Interviewer: The target is a DNA-binding HxlR family transcriptional regulator from Methanococcus maripaludis: MILKILSKKHVKEILKTIESHKSIYYGQLKKETGLNSGNLSKLLNELLDFGFITKEEVPTDTKIINVYYDLTEKGKEALKVYEIIDRLS

The starting antibody Fv is: VH: EVQLVESGGGLVQPGGSLRLSCAASGFTLNVPVMNWVRQAPGKGLEWVGQIINEPDGDTTHYAESVKGRFTISRDDSKNSLYLQMNSLKTEDTAVYYCARLRSSYGGPKGYWGQGTTVTVSS VL: DIVMTQTPLSLSVTPGQPASISCKSSQSLLSSNGNTFLNWVLQKPGQSPQRLIYEVSKRFSGVPDRFSGSGSGTDFTLKISRVEAEDVGVYYCMQILFPITFGQGTKLEIK

A model of the two together, with the target as the first chain:
Amino acid sequence: MILKILSKKHVKEILKTIESHKSIYYGQLKKETGLNSGNLSKLLNELLDFGFITKEEVPTDTKIINVYYDLTEKGKEALKVYEIIDRLS
Amino acid sequence: EVQLVESGGGLVQPGGSLRLSCAASGFTLNVPVMNWVRQAPGKGLEWVGQIINEPDGDTTHYAESVKGRFTISRDDSKNSLYLQMNSLKTEDTAVYYCARLRSSYGGPKGYWGQGTTVTVSS
Amino acid sequence: DIVMTQTPLSLSVTPGQPASISCKSSQSLLSSNGNTFLNWVLQKPGQSPQRLIYEVSKRFSGVPDRFSGSGSGTDFTLKISRVEAEDVGVYYCMQILFPITFGQGTKLEIK
Repeated sequence: MILKILSKKHVKEILKTIESHKSIYYGQLKKETGLNSGNLSKLLNELLDFGFITKEEVPTDTKIINVYYDLTEKGKEALKVYEIIDRLS
Repeated sequence: EVQLVESGGGLVQPGGSLRLSCAASGFTLNVPVMNWVRQAPGKGLEWVGQIINEPDGDTTHYAESVKGRFTISRDDSKNSLYLQMNSLKTEDTAVYYCARLRSSYGGPKGYWGQGTTVTVSS
Repeated sequence: DIVMTQTPLSLSVTPGQPASISCKSSQSLLSSNGNTFLNWVLQKPGQSPQRLIYEVSKRFSGVPDRFSGSGSGTDFTLKISRVEAEDVGVYYCMQILFPITFGQGTKLEIK
């Protein structure tokens, strides 16, 4: 199950994009990955469910609620899996 | 293990200034939002303000009771959060906590610090 | 600002008996993305606050299942099915919309 999720198209790119920012809101993540909202939301939910990422919903003095994403410790370990795969390839 | 440790509290006269520090360990303080919360002696919890970690620079918000007098900042290289308190009033006497209030990750402890006491008195 | 009102402000319970704490907000805590931003926090005597419940009814990891939250809109309840000595302290409801506000607290004691 973990290998299946980590092998999905765009998952490596999503995790690396989140890692490269202090924190990243949904709109910026969508812009940088180039994914449509449906694909991105589906993959983010799977990554949340498996505990690779966390989200924080941040209400402000506007009506907009910003959703921010970050890696968990498990998500940081998942990036090491890609490094190992790169060395074996 | 996640831990937040506040420091810098003390006795200060009205009109004075103090700078509180909050050191994080077990996680990197570059999380989306960090907060300051205070508790006056024998009273409940009161939100003081927040700092939002944004790509273009941090955004801060403050409770009306402290706006213009208090400034929240952070230093990623020291994994620390700060509260600069100026023009202090006796009403600012409280235990001050740094806290991560919007995360659903982890257990019951570790995302609230132990608190540091500020006493504003003549 | 959203005003949070807790009742009762003090509660004395025999060990093993249930406890119930009410929290009412001056405005709905349901957000535009369908989440309800109501949390519960416990401050044990001499300690800093600790997290209990998020999103009305979800327990933080490691919180005993005798704690349960319920409610919607503006009316919320924290229940403890069987109070234990370690449950003493002050319970706060907290809304995390903007700006963040707390209830007045409910002091739970063992009689």

Designer: However plausible they seem, the structures and binding effects here are all predictions rather than measurements.

Interviewer: Numbering sequentially along each chain, what happens with heavy-chain Pro32 to Ile and Glu54 to Lys?

Designer: Computed binding goes down. In the template, our running best design, Pro32 rests against target Glu56 and Tyr68, while Glu54 grazes that tyrosine. The mutant has no reliable placement, so contacts cannot separate the lost ring from the reversed charge.

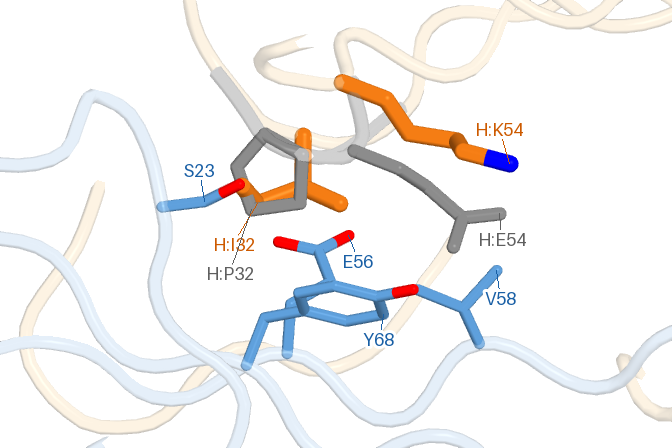
Heavy-chain Pro32 to Ile and Glu54 to Lys near target Glu56 and Tyr68, with old side chains gray, new ones orange and target residues blue. Throughout, dashed lines are the polar contacts of just the one model drawn; the text goes by what most predictions agree on, which may be fewer bonds.

Interviewer: What about heavy-chain Asn30 to His, Leu101 to Phe and Tyr105 to Ser, with light-chain Phe98 to Gly?

Designer: Again computed binding drops, and the pose is uncertain. Phe98 covers target Pro59, Thr60 and Asp61, which glycine has no side chain to do. That may contribute, but Asn30, against target Lys22, and Tyr105, against target Thr72, are replaced too.

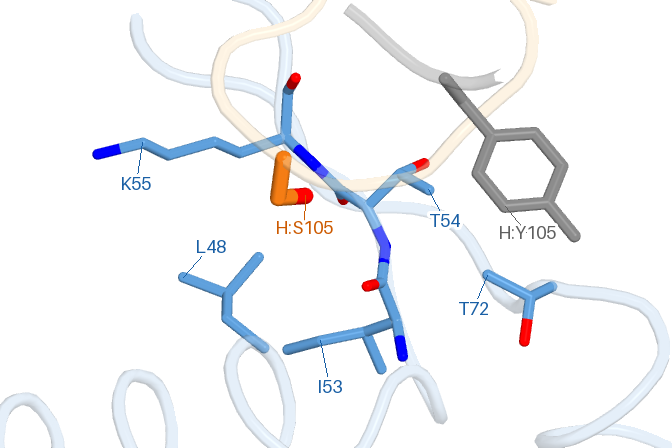
Heavy-chain Tyr105 to Ser, overlaid on the template's pose near target Lys55 and Thr72.

Interviewer: And heavy-chain Asn30 to Trp with Pro32 to Met?

Designer: Computed binding goes down. Both positions already touch the target, so larger side chains may crowd it, though without a dependable pose that is only an inference.

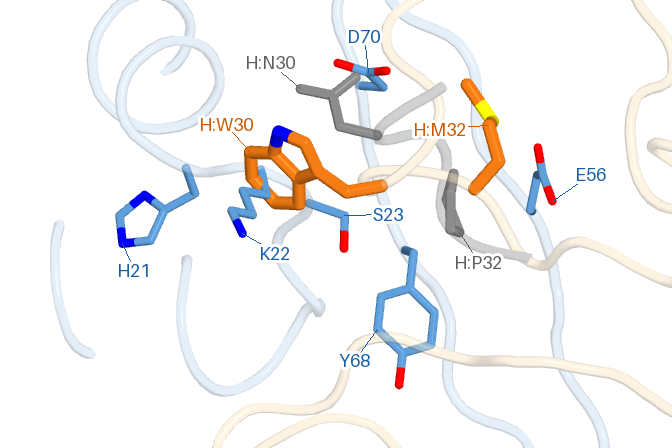
Heavy-chain Asn30 to Trp and Pro32 to Met, overlaid on the template's pose near target Lys22, Glu56 and Tyr68.

Interviewer: How do light-chain Ser32 to Asp and Leu97 to Met fare?

Designer: Computed binding is about level, so the template stays. Ser32 only brushes target Lys63 and Ile65, and aspartate makes no lasting contact. Methionine touches target Pro59 more lightly than leucine does.

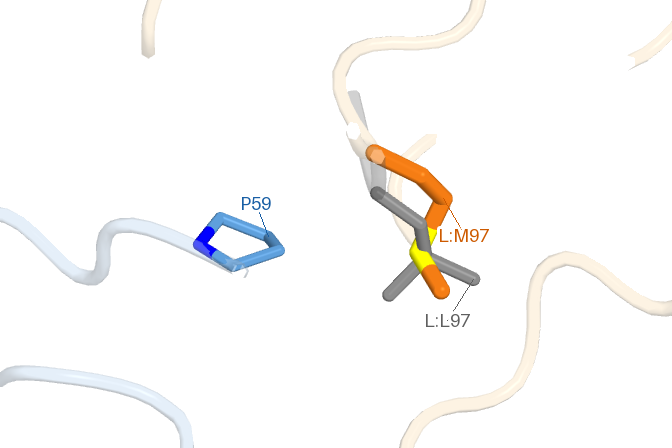
Light-chain Leu97 to Met beside target Pro59.

Interviewer: What comes of heavy-chain Ser104 to Pro and Tyr105 to Lys?

Designer: Computed binding goes up, and this mutant becomes the template. In CDR-H3, proline meets target Glu56, where serine had no stable contact. Lys105 trades tyrosine's contact with target Thr72 for Leu48, and forms a backbone-to-backbone hydrogen bond with target Lys55. Proline's rigidity may hold the loop against that strand. The gain comes despite losing the salt bridge from heavy-chain Asp76 to target Lys22.

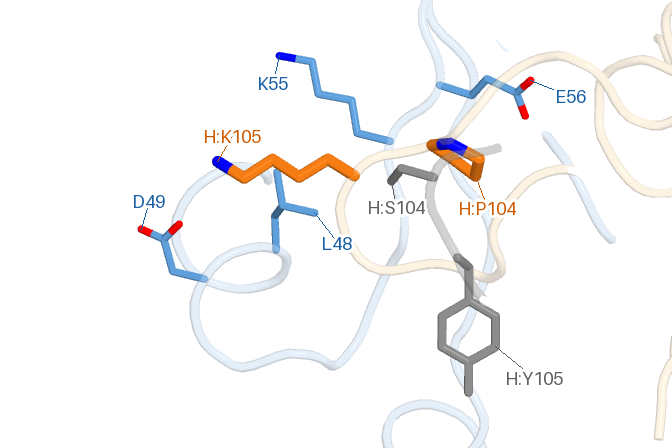
Heavy-chain Ser104 to Pro and Tyr105 to Lys near target Leu48, Lys55 and Glu56, with the old binder overlaid on the new pose.

Interviewer: And heavy-chain Pro32 to Leu with Lys105 to Ile?

Designer: Computed binding hardly moves, and neither swap is kept. Leucine retains target Glu56 and Tyr68 and exchanges Ser23 for Val58. Isoleucine preserves both of lysine's contacts, suggesting that position 105 needs no charge. Elsewhere, heavy-chain Asp76 regains its salt bridge, while heavy-chain Arg100 loses one with target Glu56.

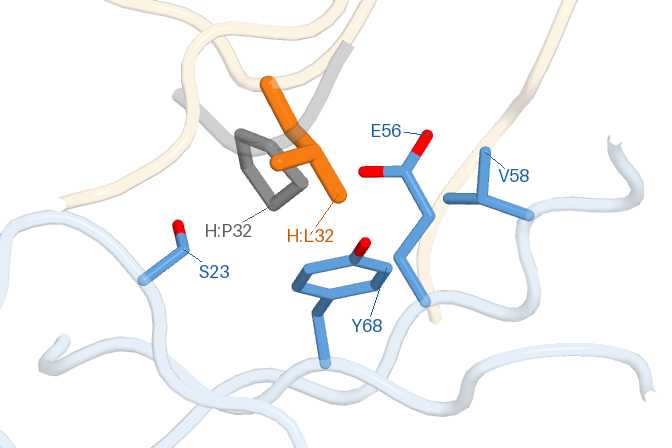
Heavy-chain Pro32 to Leu among target Ser23, Glu56, Val58 and Tyr68.

Interviewer: What about heavy-chain Asn30 to Ser, Pro32 to Asn and Arg102 to Met?

Designer: Computed binding falls sharply. Polar asparagine may be a poor substitute for proline's ring against target Tyr68, but no trustworthy pose emerges, and no single swap can be blamed.

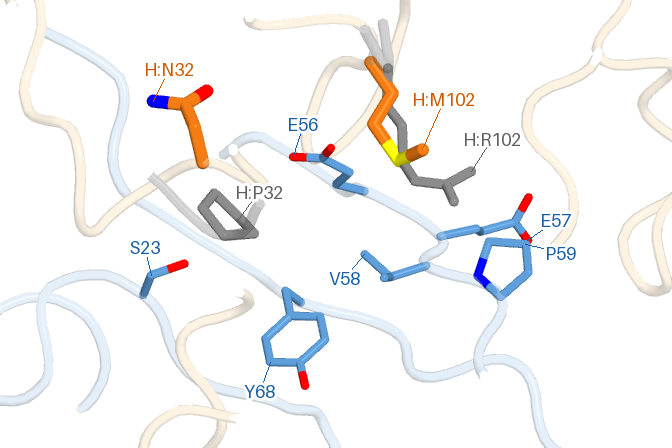
Heavy-chain Pro32 to Asn and Arg102 to Met, overlaid on the template's pose near target Glu56, Pro59 and Tyr68.

Interviewer: Take heavy-chain Leu29 to Phe, Asn30 to Ser and Asn53 to Lys, with light-chain Asn33 to Ser.

Designer: Computed binding rises, and all four enter the template. Both heavy-chain asparagines only skimmed the target. Now Ser30 sits against target Lys22, while Lys53 hydrogen-bonds to the backbone of target His21 and, through its own backbone, to target Tyr68. Lysine's reach plausibly helps. Light-chain Ser33 keeps the hydrogen bond to target Glu57, and heavy-chain Phe29 makes no consistent contact.

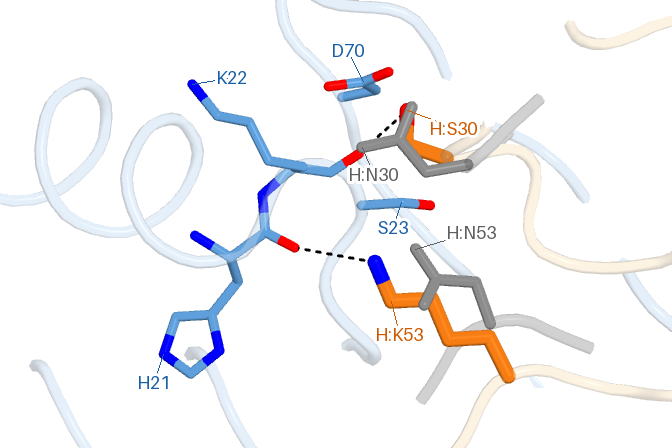
Heavy-chain Asn30 to Ser and Asn53 to Lys near target His21, Lys22 and Ser23.

Interviewer: How about heavy-chain Ser30 to Ala, Val33 to Trp and Pro104 to Leu?

Designer: Computed binding goes far down, leaving no convincing pose. All three originals touch the target, at Lys22, Val58 and Glu56 respectively. Tryptophan may be too bulky for valine's place, and leucine may loosen the loop.

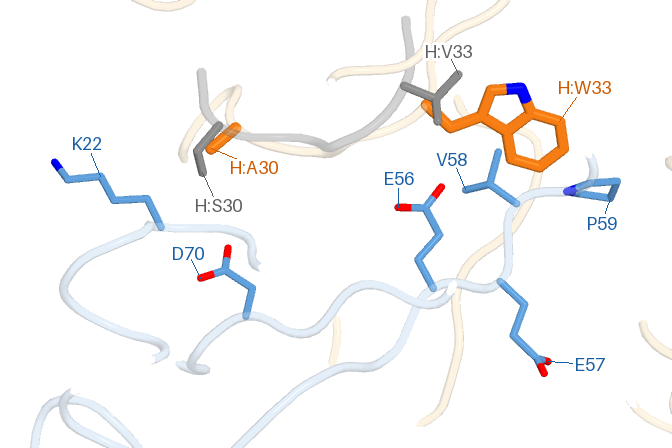
Heavy-chain Ser30 to Ala and Val33 to Trp near target Lys22 and Val58.

Interviewer: And heavy-chain Ser30 to Gly with Gly106 to Thr?

Designer: There is a large drop in computed binding. Gly30 lets go of target Lys22 and merely grazes Ser23, while Thr106 loses glycine's faint contacts with target Thr54 and Thr72. Heavy-chain Thr28 picks up the Lys22 contact, apparently without compensating.

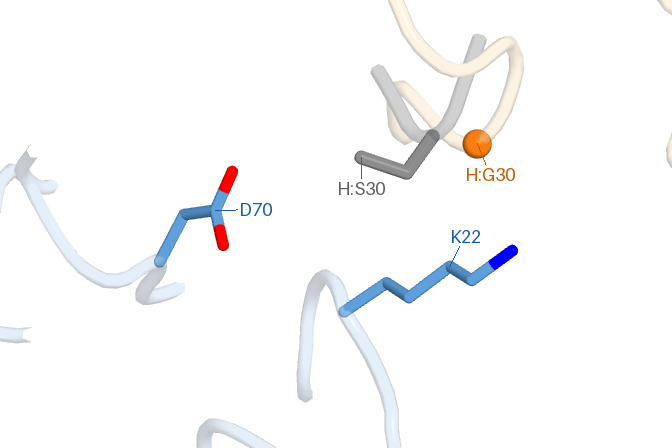
Heavy-chain Ser30 to Gly near target Lys22 and Asp70.

Interviewer: What if heavy-chain Ser30 to Gly comes with Val33 to Pro?

Designer: Computed binding again goes steeply down. Proline keeps valine's contact with target Val58, but Gly30 again loses target Lys22. The shared glycine is suspect, perhaps because it removes a side chain and makes CDR-H1 more flexible, although neither mutant isolates it.

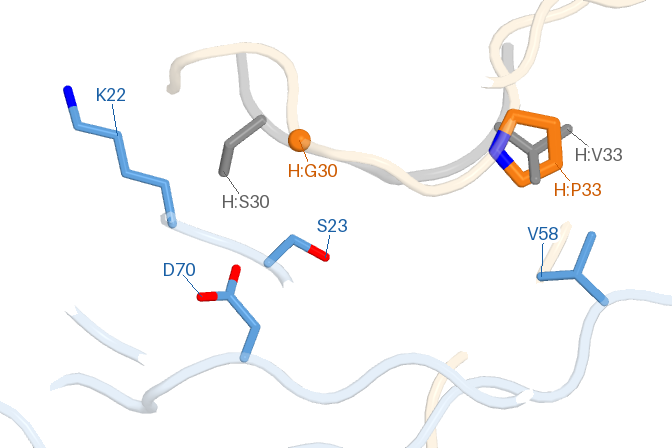
Heavy-chain Ser30 to Gly and Val33 to Pro near target Lys22, Ser23 and Val58.

Interviewer: What do heavy-chain Arg102 to Met and Ser103 to Val do?

Designer: They raise computed binding and join the template. Arginine lay against target Val58 and Pro59; methionine lies against Glu56 and Pro59, so a flexible, uncharged chain seems sufficient. Val103 has no regular target partner. Elsewhere, heavy-chain Ser30 gains a hydrogen bond to target Asp70, and heavy-chain Ile52 leaves target Val58 and Tyr68. Met102 also appeared in a sharp loss, so its companions evidently matter.

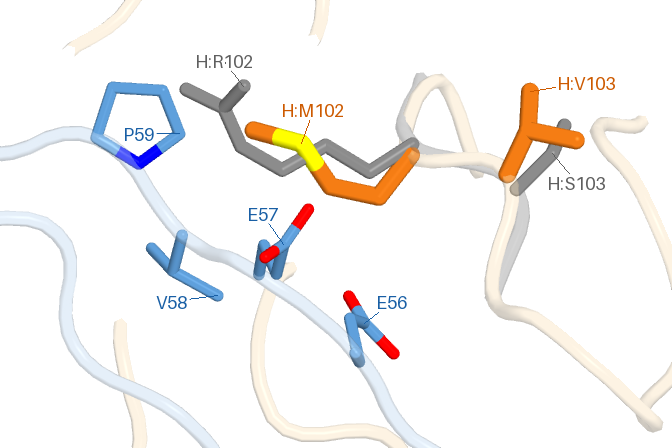
Heavy-chain Arg102 to Met and Ser103 to Val near target Glu56, Val58 and Pro59.

Interviewer: And heavy-chain Pro32 to Asn with light-chain Ile96 to Leu?

Designer: Computed binding goes down. Asn32 keeps target Tyr68 and gains a hydrogen bond to Ser23, but loses Glu56. Heavy-chain Arg100 also loses its salt bridge to that glutamate, and heavy-chain Ser30 its packing against target Lys22. Either residue at light-chain 96 only brushes target Pro59, making the asparagine the likelier cause.

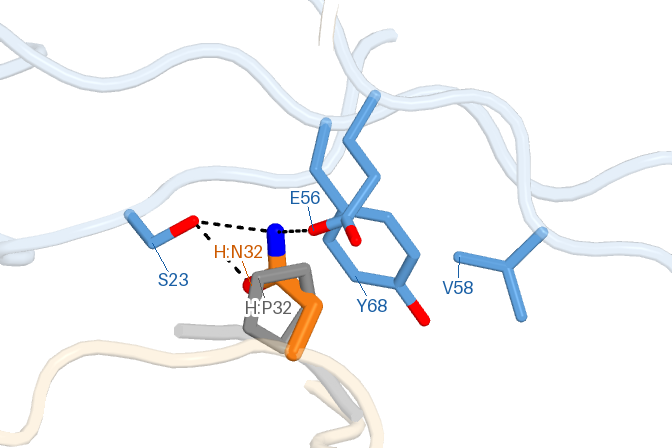
Heavy-chain Pro32 to Asn among target Ser23, Glu56 and Tyr68.

Interviewer: Consider heavy-chain Ser30 to Arg, Pro32 to Tyr, Lys53 to Phe and Arg100 to Tyr.

Designer: Computed binding plunges. With no credible pose, I can only reason from chemistry: phenylalanine cannot make lysine's side-chain hydrogen bonds, tyrosine cannot replace the salt bridge to target Glu56, and Arg30 would put positive charge near target Lys22.

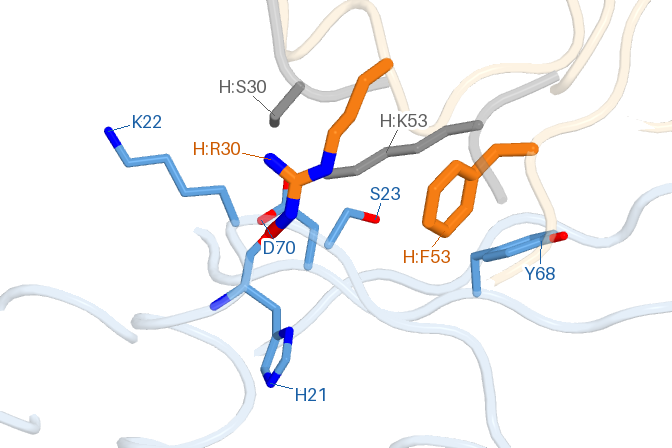
Heavy-chain Ser30 to Arg and Lys53 to Phe near target His21, Lys22 and Tyr68.

Interviewer: What about heavy-chain Lys109 to Ile and Gly110 to Gln, with light-chain Ile96 to Leu?

Designer: Computed binding goes up, giving a new template. The contacts don't readily explain why: neither heavy-chain position engages the target before or after, and Leu96 still just grazes target Pro59. The effect may be indirect, since heavy-chain Pro32 gains target Ser23 and heavy-chain Met102 shifts from target Pro59 to Val58.

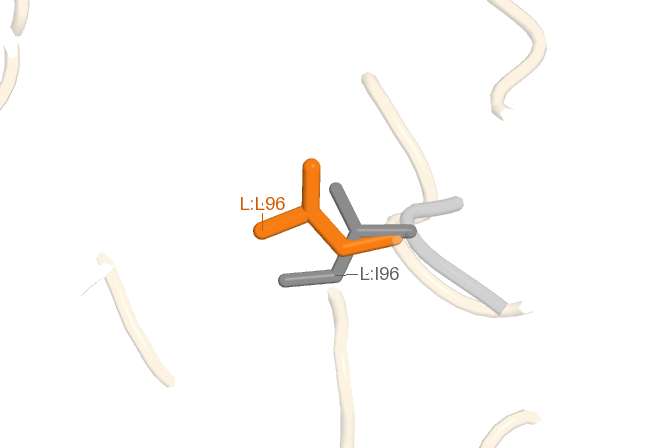
Light-chain Ile96 to Leu, with no target residue close enough to draw.

Interviewer: Which design is best overall?

Designer: That one, with computed binding far above the start and a confidently predicted interface. It carries heavy-chain Phe29, Ser30, Lys53, Met102, Val103, Pro104, Lys105, Ile109 and Gln110, plus light-chain Ser33 and Leu96: VH: EVQLVESGGGLVQPGGSLRLSCAASGFTFSVPVMNWVRQAPGKGLEWVGQIIKEPDGDTTHYAESVKGRFTISRDDSKNSLYLQMNSLKTEDTAVYYCARLMVPKGGPIQYWGQGTTVTVSS VL: DIVMTQTPLSLSVTPGQPASISCKSSQSLLSSSGNTFLNWVLQKPGQSPQRLIYEVSKRFSGVPDRFSGSGSGTDFTLKISRVEAEDVGVYYCMQLLFPITFGQGTKLEIK

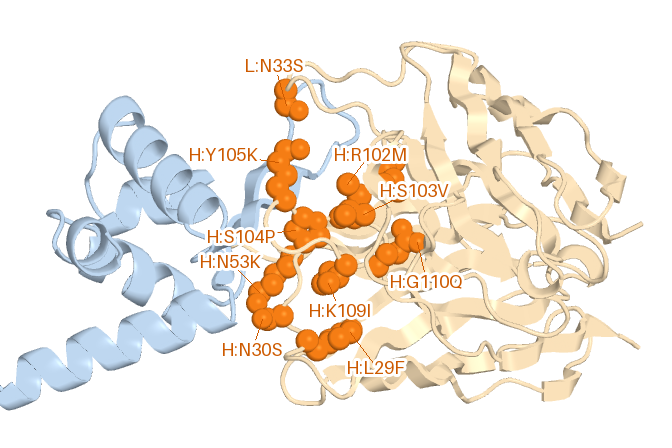
The final complex, with the target pale blue, the binder pale orange and side chains that differ from the start as orange spheres.

Interviewer: So what does this target want from a binder?

Designer: The predictions favor close packing along target Lys55 to Asp61, supported by polar anchors. On the heavy chain, that means compact nonpolar Pro32, Val33 and Pro104, flexible Met102, positive Arg100 opposite target Glu56, and a backbone hydrogen bond from position 105, which lysine or isoleucine can supply. Around target Lys22 and Tyr68, they favor small, polar heavy-chain Ser30 and long, hydrogen-bonding Lys53.

On the light chain, the favored design has polar Ser33 and Asn35 bonding to target Glu57, and hydrophobic Phe37, Leu97 and Phe98 covering target Pro59 to Asp61.

The predictions disfavor mutants with glycine or bulky residues at heavy-chain 30, asparagine at 32 or tryptophan at 33, and those lacking heavy-chain Arg100 or light-chain Phe98. Among replacements for heavy-chain Pro32, only leucine appears without a computed loss. Since every mutant combines swaps, these preferences remain inferences.